# Minibinder mutants against a HAD family hydrolase

Target, a HAD family hydrolase: MSKVKCVIFDCDGTLVDSEPLTNKVIAEMAGELGIEMTWEEATKLWGGKTIDAVVYGMRELSGSDLPDDWVPRLVQKVSEAYKYDLVPMDGISEVLESMKLAKCVASNGRPGHVENSLKLTGLYKYFEGRVYTASEVANPKPDPALFLYAADKMGFSKDECVVIEDSITGVTASVRAGIRVLGLVKMSSKEELIEAGAEPFTNMRELPKLLGL

Starting binder: MDEELYEQFRKIGLSPKSAKKLVEILKEEFPDTIEEFKEIDKNNPDPEDFSDEEKKRFKKFLRNIADVIEYWLEYDPDEDLEQLLKELKAYLSQ

Co-folded model of the target and the binder:
């Protein structure tokens, strides 16, 4: 039974509470197309998915092509929402402040975006350059490469690491890497996380106990 | 790696680094759109041989990508993205 020495955090939906902001913008822009949609409904459809998944789904819902500038406008509005309204996930600042374990970030996001998100929420200081992104590996999550890369860069074996994730894609990547994964129940259901191979949890404040601290 | 897509971007004048970067962006954010371009590539692998309608769709897509990159750069300076944007704008101005 290996003692946990390193914690590998996902960023969006795990460290930073970005999904409500993104999905509120999507719901607003759906309304501009005449589609009545709450941000909770947008979250259900597209939470944690690519820009293209949203575009494809929106075309299907509207029954027509989107305005030519729809995608750039989406990106602009999400970036503005992040700038003014992005917050850390509930309880994570407290947990990171007391955590003595080695820790890093492993995200499919762009390096500048991930770093900026961490700075805007006051979390960057807990990681200070130990931020790894999909651009550093051949394939993004759900490919195991990113989590294996992060473990290697941190200097720990798979058995010494635990991944903290919120998405089925990220859970799948961790399982494929052979690394223990804790799944935050929020955007994904408890049942979905368990089926994907995660140990589910509902509150960041549970992490010290789950990690044996 | 999408070697066919990479070669298509080289043929429109993107440098090796910029062509690789654009393929990465498409795989990460626009995977369904990549499938649409693969269907066009099957029929007309050389952008010079595109019909007028195919060229219009191709440039429209690249213009949207350039606009997205431009908004990213307003908040996240990145030399490689700046170079890619410059090269895309050069092609699009033709």

All structures, and all verdicts on whether a mutation helped binding, were computed rather than measured.

## E29D

With the starting binder as the baseline, E29D lowered predicted affinity. Binder E29, in helix 2, had rested against target I51 and shared a backbone hydrogen bond with target D52. Aspartate may have been too short to reach I51, but the mutant could not be placed reliably.

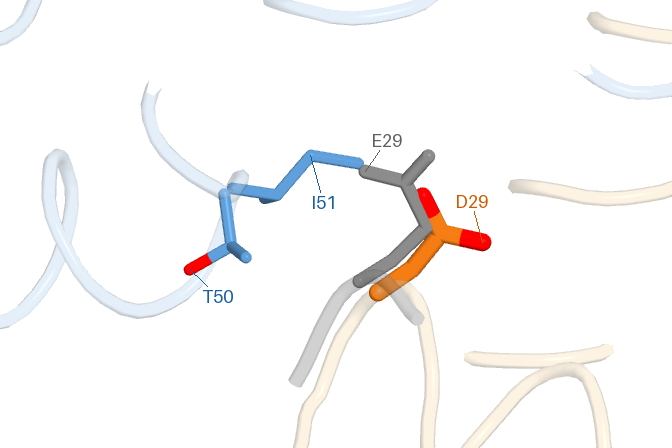
E29D beside target T50 and I51, with the old side chain gray, the new one orange and target residues blue. Throughout, dashed lines are the polar contacts of just the one model drawn; the text goes by what most predictions agree on, which may be fewer bonds.

## D32P and Y75F

Together, D32P and Y75F were predicted to weaken binding greatly, and no convincing complex emerged. In helix 3, the backbone of binder D32 had hydrogen-bonded to target D52. In helix 4, binder Y75 had only grazed target S79, K83 and N116. Proline lacks a backbone NH and phenylalanine lacks the hydroxyl, so either could have mattered.

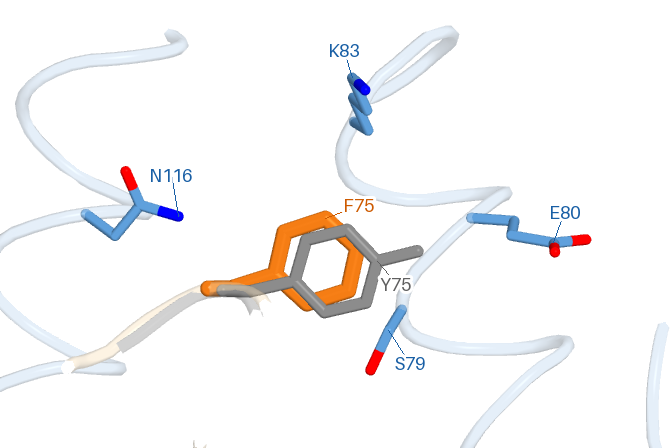
Y75F overlaid on the earlier design's pose, with target S79, E80, K83 and N116.

## D32G and K60R

When D32G and K60R went into the binder, predicted affinity fell. Binder K60, in helix 4, had formed a salt bridge with target D68. Arginine keeps that charge with a different shape, while glycine may have loosened helix 3 beside target D52. The pose was uncertain and the effects inseparable.

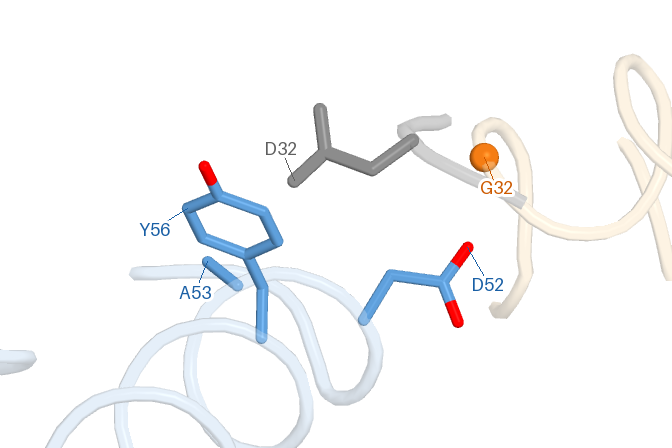
D32G with target D52, A53 and Y56.

## W72Y

The binder with W72Y was expected to bind far less avidly than the running best. Binder W72, in helix 4, had lain against target R110. The mutant lacked a dependable pose, but tryptophan's broad ring plausibly suited the arginine better than the smaller tyrosine did.

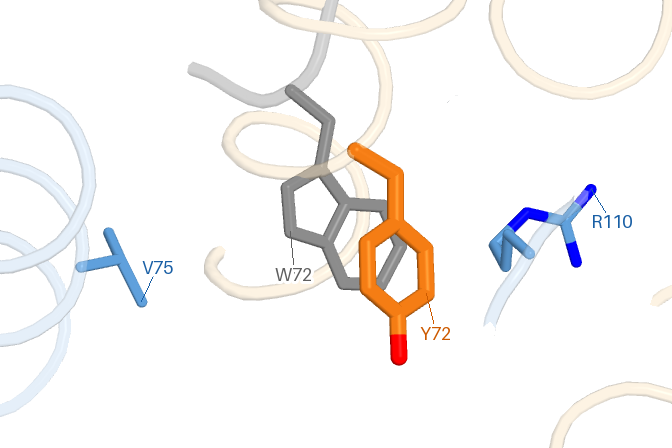
W72Y with target V75 and R110.

## E29L

The short version for E29L: likely worse binding. Leucine might seem a natural neighbor for hydrophobic target I51, yet no trustworthy complex resulted. The old contacts did not explain the preference for glutamate.

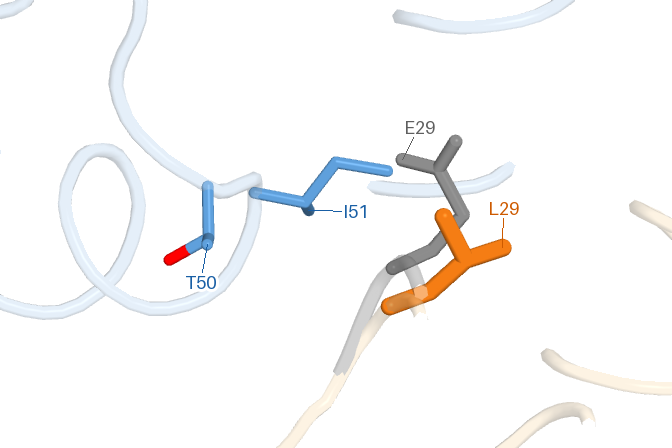
E29L with target T50 and I51.

## I65A and Y71N

Under I65A and Y71N, modelled binding was worse, with the binder's placement unresolved. In helix 4, binder Y71 had leaned on target P72 and Q76, whereas binder I65 had no lasting target contact. Asparagine may have cost contact surface, or alanine may have weakened the binder's own packing.

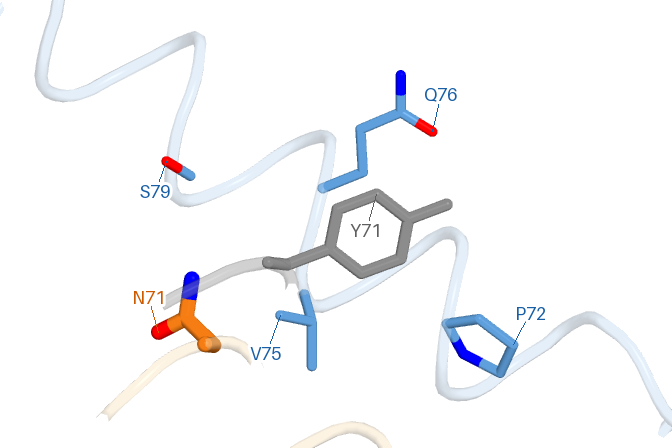
Y71N with target P72, V75, Q76 and S79.

## D76S

Relative to the running best, D76S raised predicted affinity. Binder loop residue D76 had formed a salt bridge with target R110 and touched G112 and H113. Serine instead hydrogen-bonded to the backbone of target G112 and nestled against G112 and N116. A small, neutral hydroxyl apparently suited this spot well enough to outweigh the lost salt bridge. This mutant became the running best.

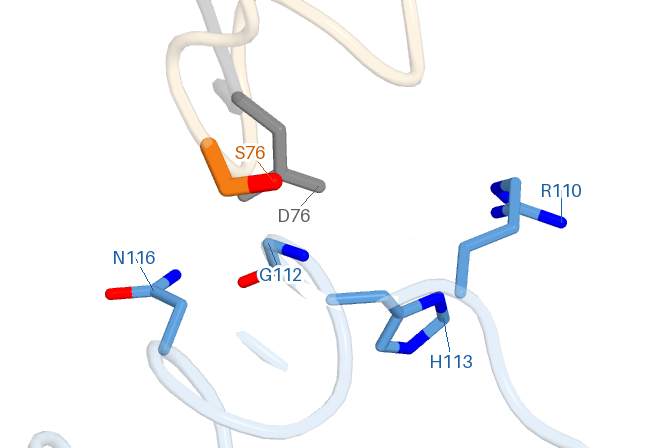
D76S with target R110, G112, H113 and N116.

## N64D and Y71N

The prediction for N64D with Y71N was much weaker binding, without a reliable pose. Binder N64, in helix 4, had touched target P72 and hydrogen-bonded to the backbone of target D68. Aspartate cannot donate a side-chain hydrogen bond and might repel D68, possibly compounding the loss of the binder's Y71 ring.

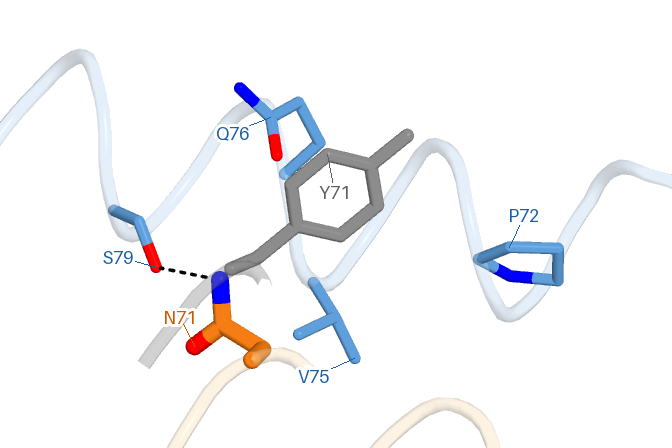
Y71N beside target P72, V75, Q76 and S79.

## E29H and E36D

With E29H and E36D in the binder, computed affinity fell sharply. Binder E29 had made backbone hydrogen bonds with target I51 and D52, and binder E36, in helix 3, had hydrogen-bonded to target Y56. Aspartate may have fallen short of Y56, or histidine may have fitted poorly. The model was too uncertain to say.

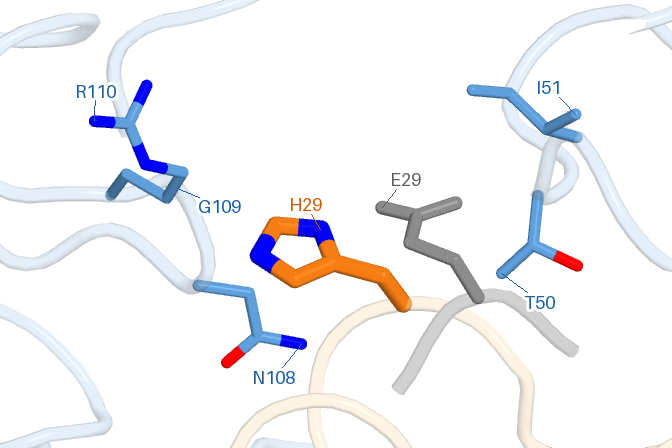
E29H with target T50, I51, N108, G109 and R110.

## E29L and S76K

The mutant carrying E29L and S76K was expected to bind far less avidly than the running best, and had no clear binding mode. Lysine replaced the serine bonded to target G112, bringing a long, positive side chain near target R110. That probably added to the penalty seen earlier for E29L, though S76K was not tried alone.

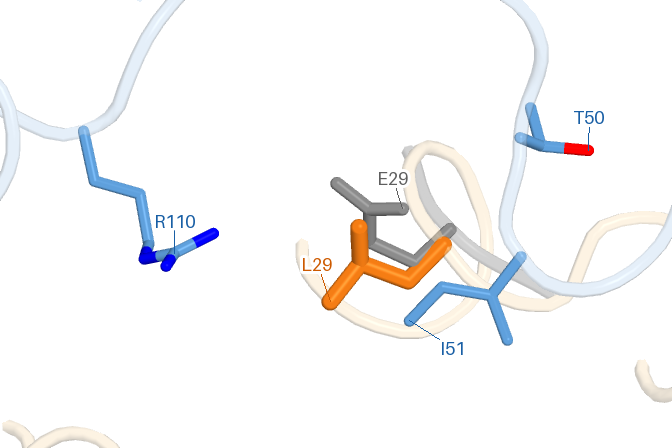
E29L overlaid on the earlier design's pose, with target T50, I51 and R110.

## D32Y and Y71N

In brief, D32Y with Y71N likely worsened binding. Binder Y32 kept the backbone bond to target D52, removed the like-charge pairing there and added contact with target A53. Binder N71 hydrogen-bonded to the backbone of target P72 and touched V75 and Q76. Elsewhere, binder E36 gained a salt bridge with target R59, and binder E29 lost its bond to target I51. The gains may not have repaid the missing ring at position 71, but neither mutation was isolated.

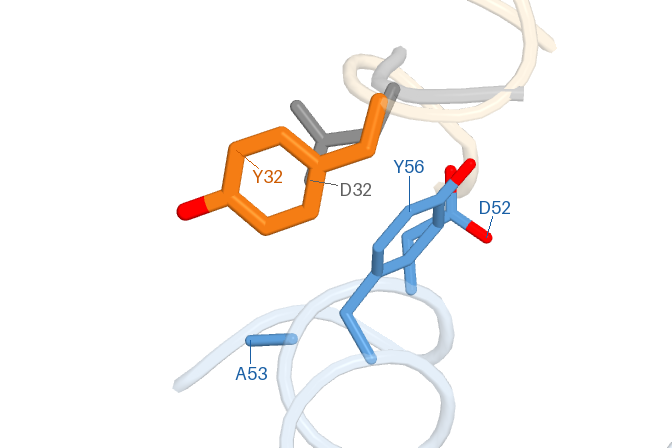
D32Y with target D52, A53 and Y56.

## P31H and Y75V

Under P31H and Y75V, predicted binding was far worse, and the pose was doubtful. Binder P31, opening helix 3, had sat against target T50 and D52. In the running best, binder Y75 lay among target Y82, K83, H113, N116 and L120 and hydrogen-bonded to S117. Valine probably could not fill that space, and histidine may have disturbed the start of helix 3.

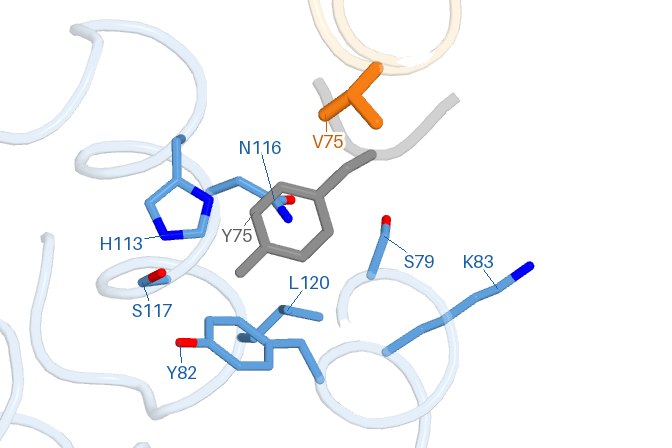
Y75V with target S79, Y82, K83, H113, N116, S117 and L120.

## T33N and D67G

Compared with the running best, T33N with D67G greatly lowered predicted affinity, leaving no credible complex. Binder T33 had held target D52 through backbone and side-chain hydrogen bonds, and binder D67 had touched target P72. Asparagine may have spoiled that bonding geometry, and glycine may have destabilized helix 4.

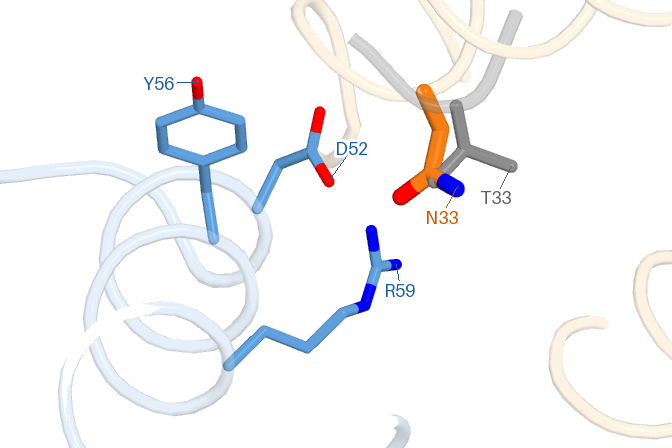
T33N with target D52, Y56 and R59.

## D67A

D67A was predicted to leave binding about unchanged. Alanine met target P72 as aspartate had, suggesting that the charge was dispensable. Binder E36 gained a salt bridge with target R59, binder K60 bonded to the backbone of target L66, and binder N64 reached target V71. Meanwhile, binder E29 lost its contacts with target I51 and D52. The D76S mutant remained the running best.

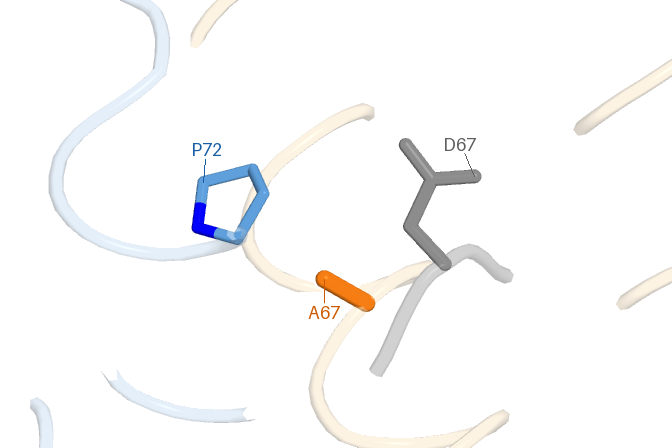
D67A with target P72.

## F30I and P31N

When F30I and P31N were introduced, modelled affinity dropped steeply, and the binder's position was unclear. Binder loop residue F30 had fitted against target I51, D52 and V71. Losing its ring, the rigidity of the neighboring proline, or both may have unsettled the turn into helix 3.

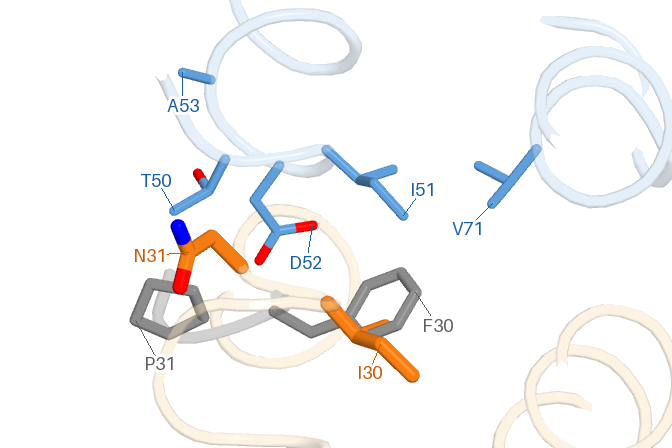
F30I and P31N overlaid on the earlier design's pose, with target T50, I51, D52, A53 and V71.

## F61R and D67A

The binder with F61R and D67A was expected to bind far more avidly than the running best. Binder F61, in helix 4, had made no consistent target contact. Arginine formed a salt bridge with target D65, despite lying near positive target R59. Binder K60 also paired with D65, while binder A67 stayed against target P72.

The new bonds to target R59 and L66 and the loss of binder E29's contacts had also accompanied D67A alone. Since that mutant was neutral, the gain probably came from F61R, at least alongside A67. Both mutations were kept.

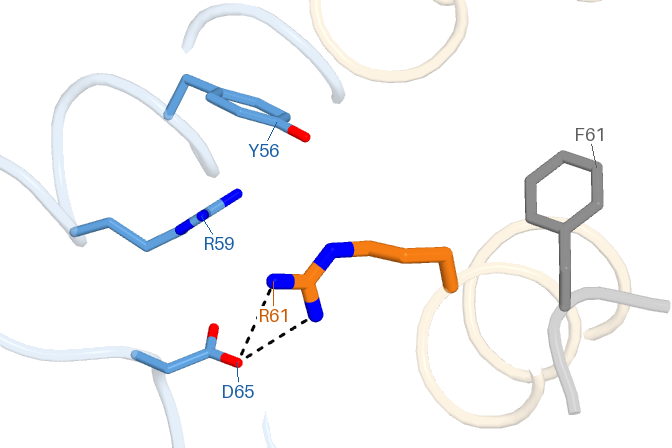
F61R with target Y56, R59 and D65.

## F61R, D67A and D76S together

The best design overall carried F61R, D67A and D76S. It had a confidently modelled interface and was predicted to bind far better than the start.

Final binder: MDEELYEQFRKIGLSPKSAKKLVEILKEEFPDTIEEFKEIDKNNPDPEDFSDEEKKRFKKRLRNIAAVIEYWLEYSPDEDLEQLLKELKAYLSQ

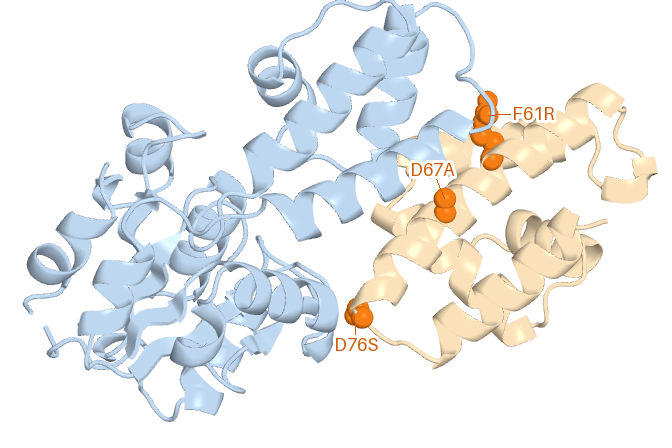
The whole final complex, with the target pale blue, the binder pale orange and side chains that differ from the start as orange spheres.

## What this target wants from a binder

The predictions favored positive side chains at binder positions 60 and 61, facing the target's acidic D65 and D68 loop. They also favored tryptophan at 72 against target R110 and a small hydroxyl at 76 beside target G112. Alanine sufficed at 67.

Evidence from paired mutations was less direct. It supported keeping the binder's aromatic F30, rigid P31 and hydrogen-bonding D32 and T33 around target D52, its long, acidic E36 toward target Y56 and R59, and its neutral N64. Binder tyrosines 71 and 75 supplied broad rings near target V75, S79 and N116.

The predictions argued against shrinking the interface aromatics, introducing glycine or proline into the contacting helices, and placing aspartate at 64 or lysine at 76. Every mutant replacing binder E29 also fared worse, although that residue was absent from the final interface.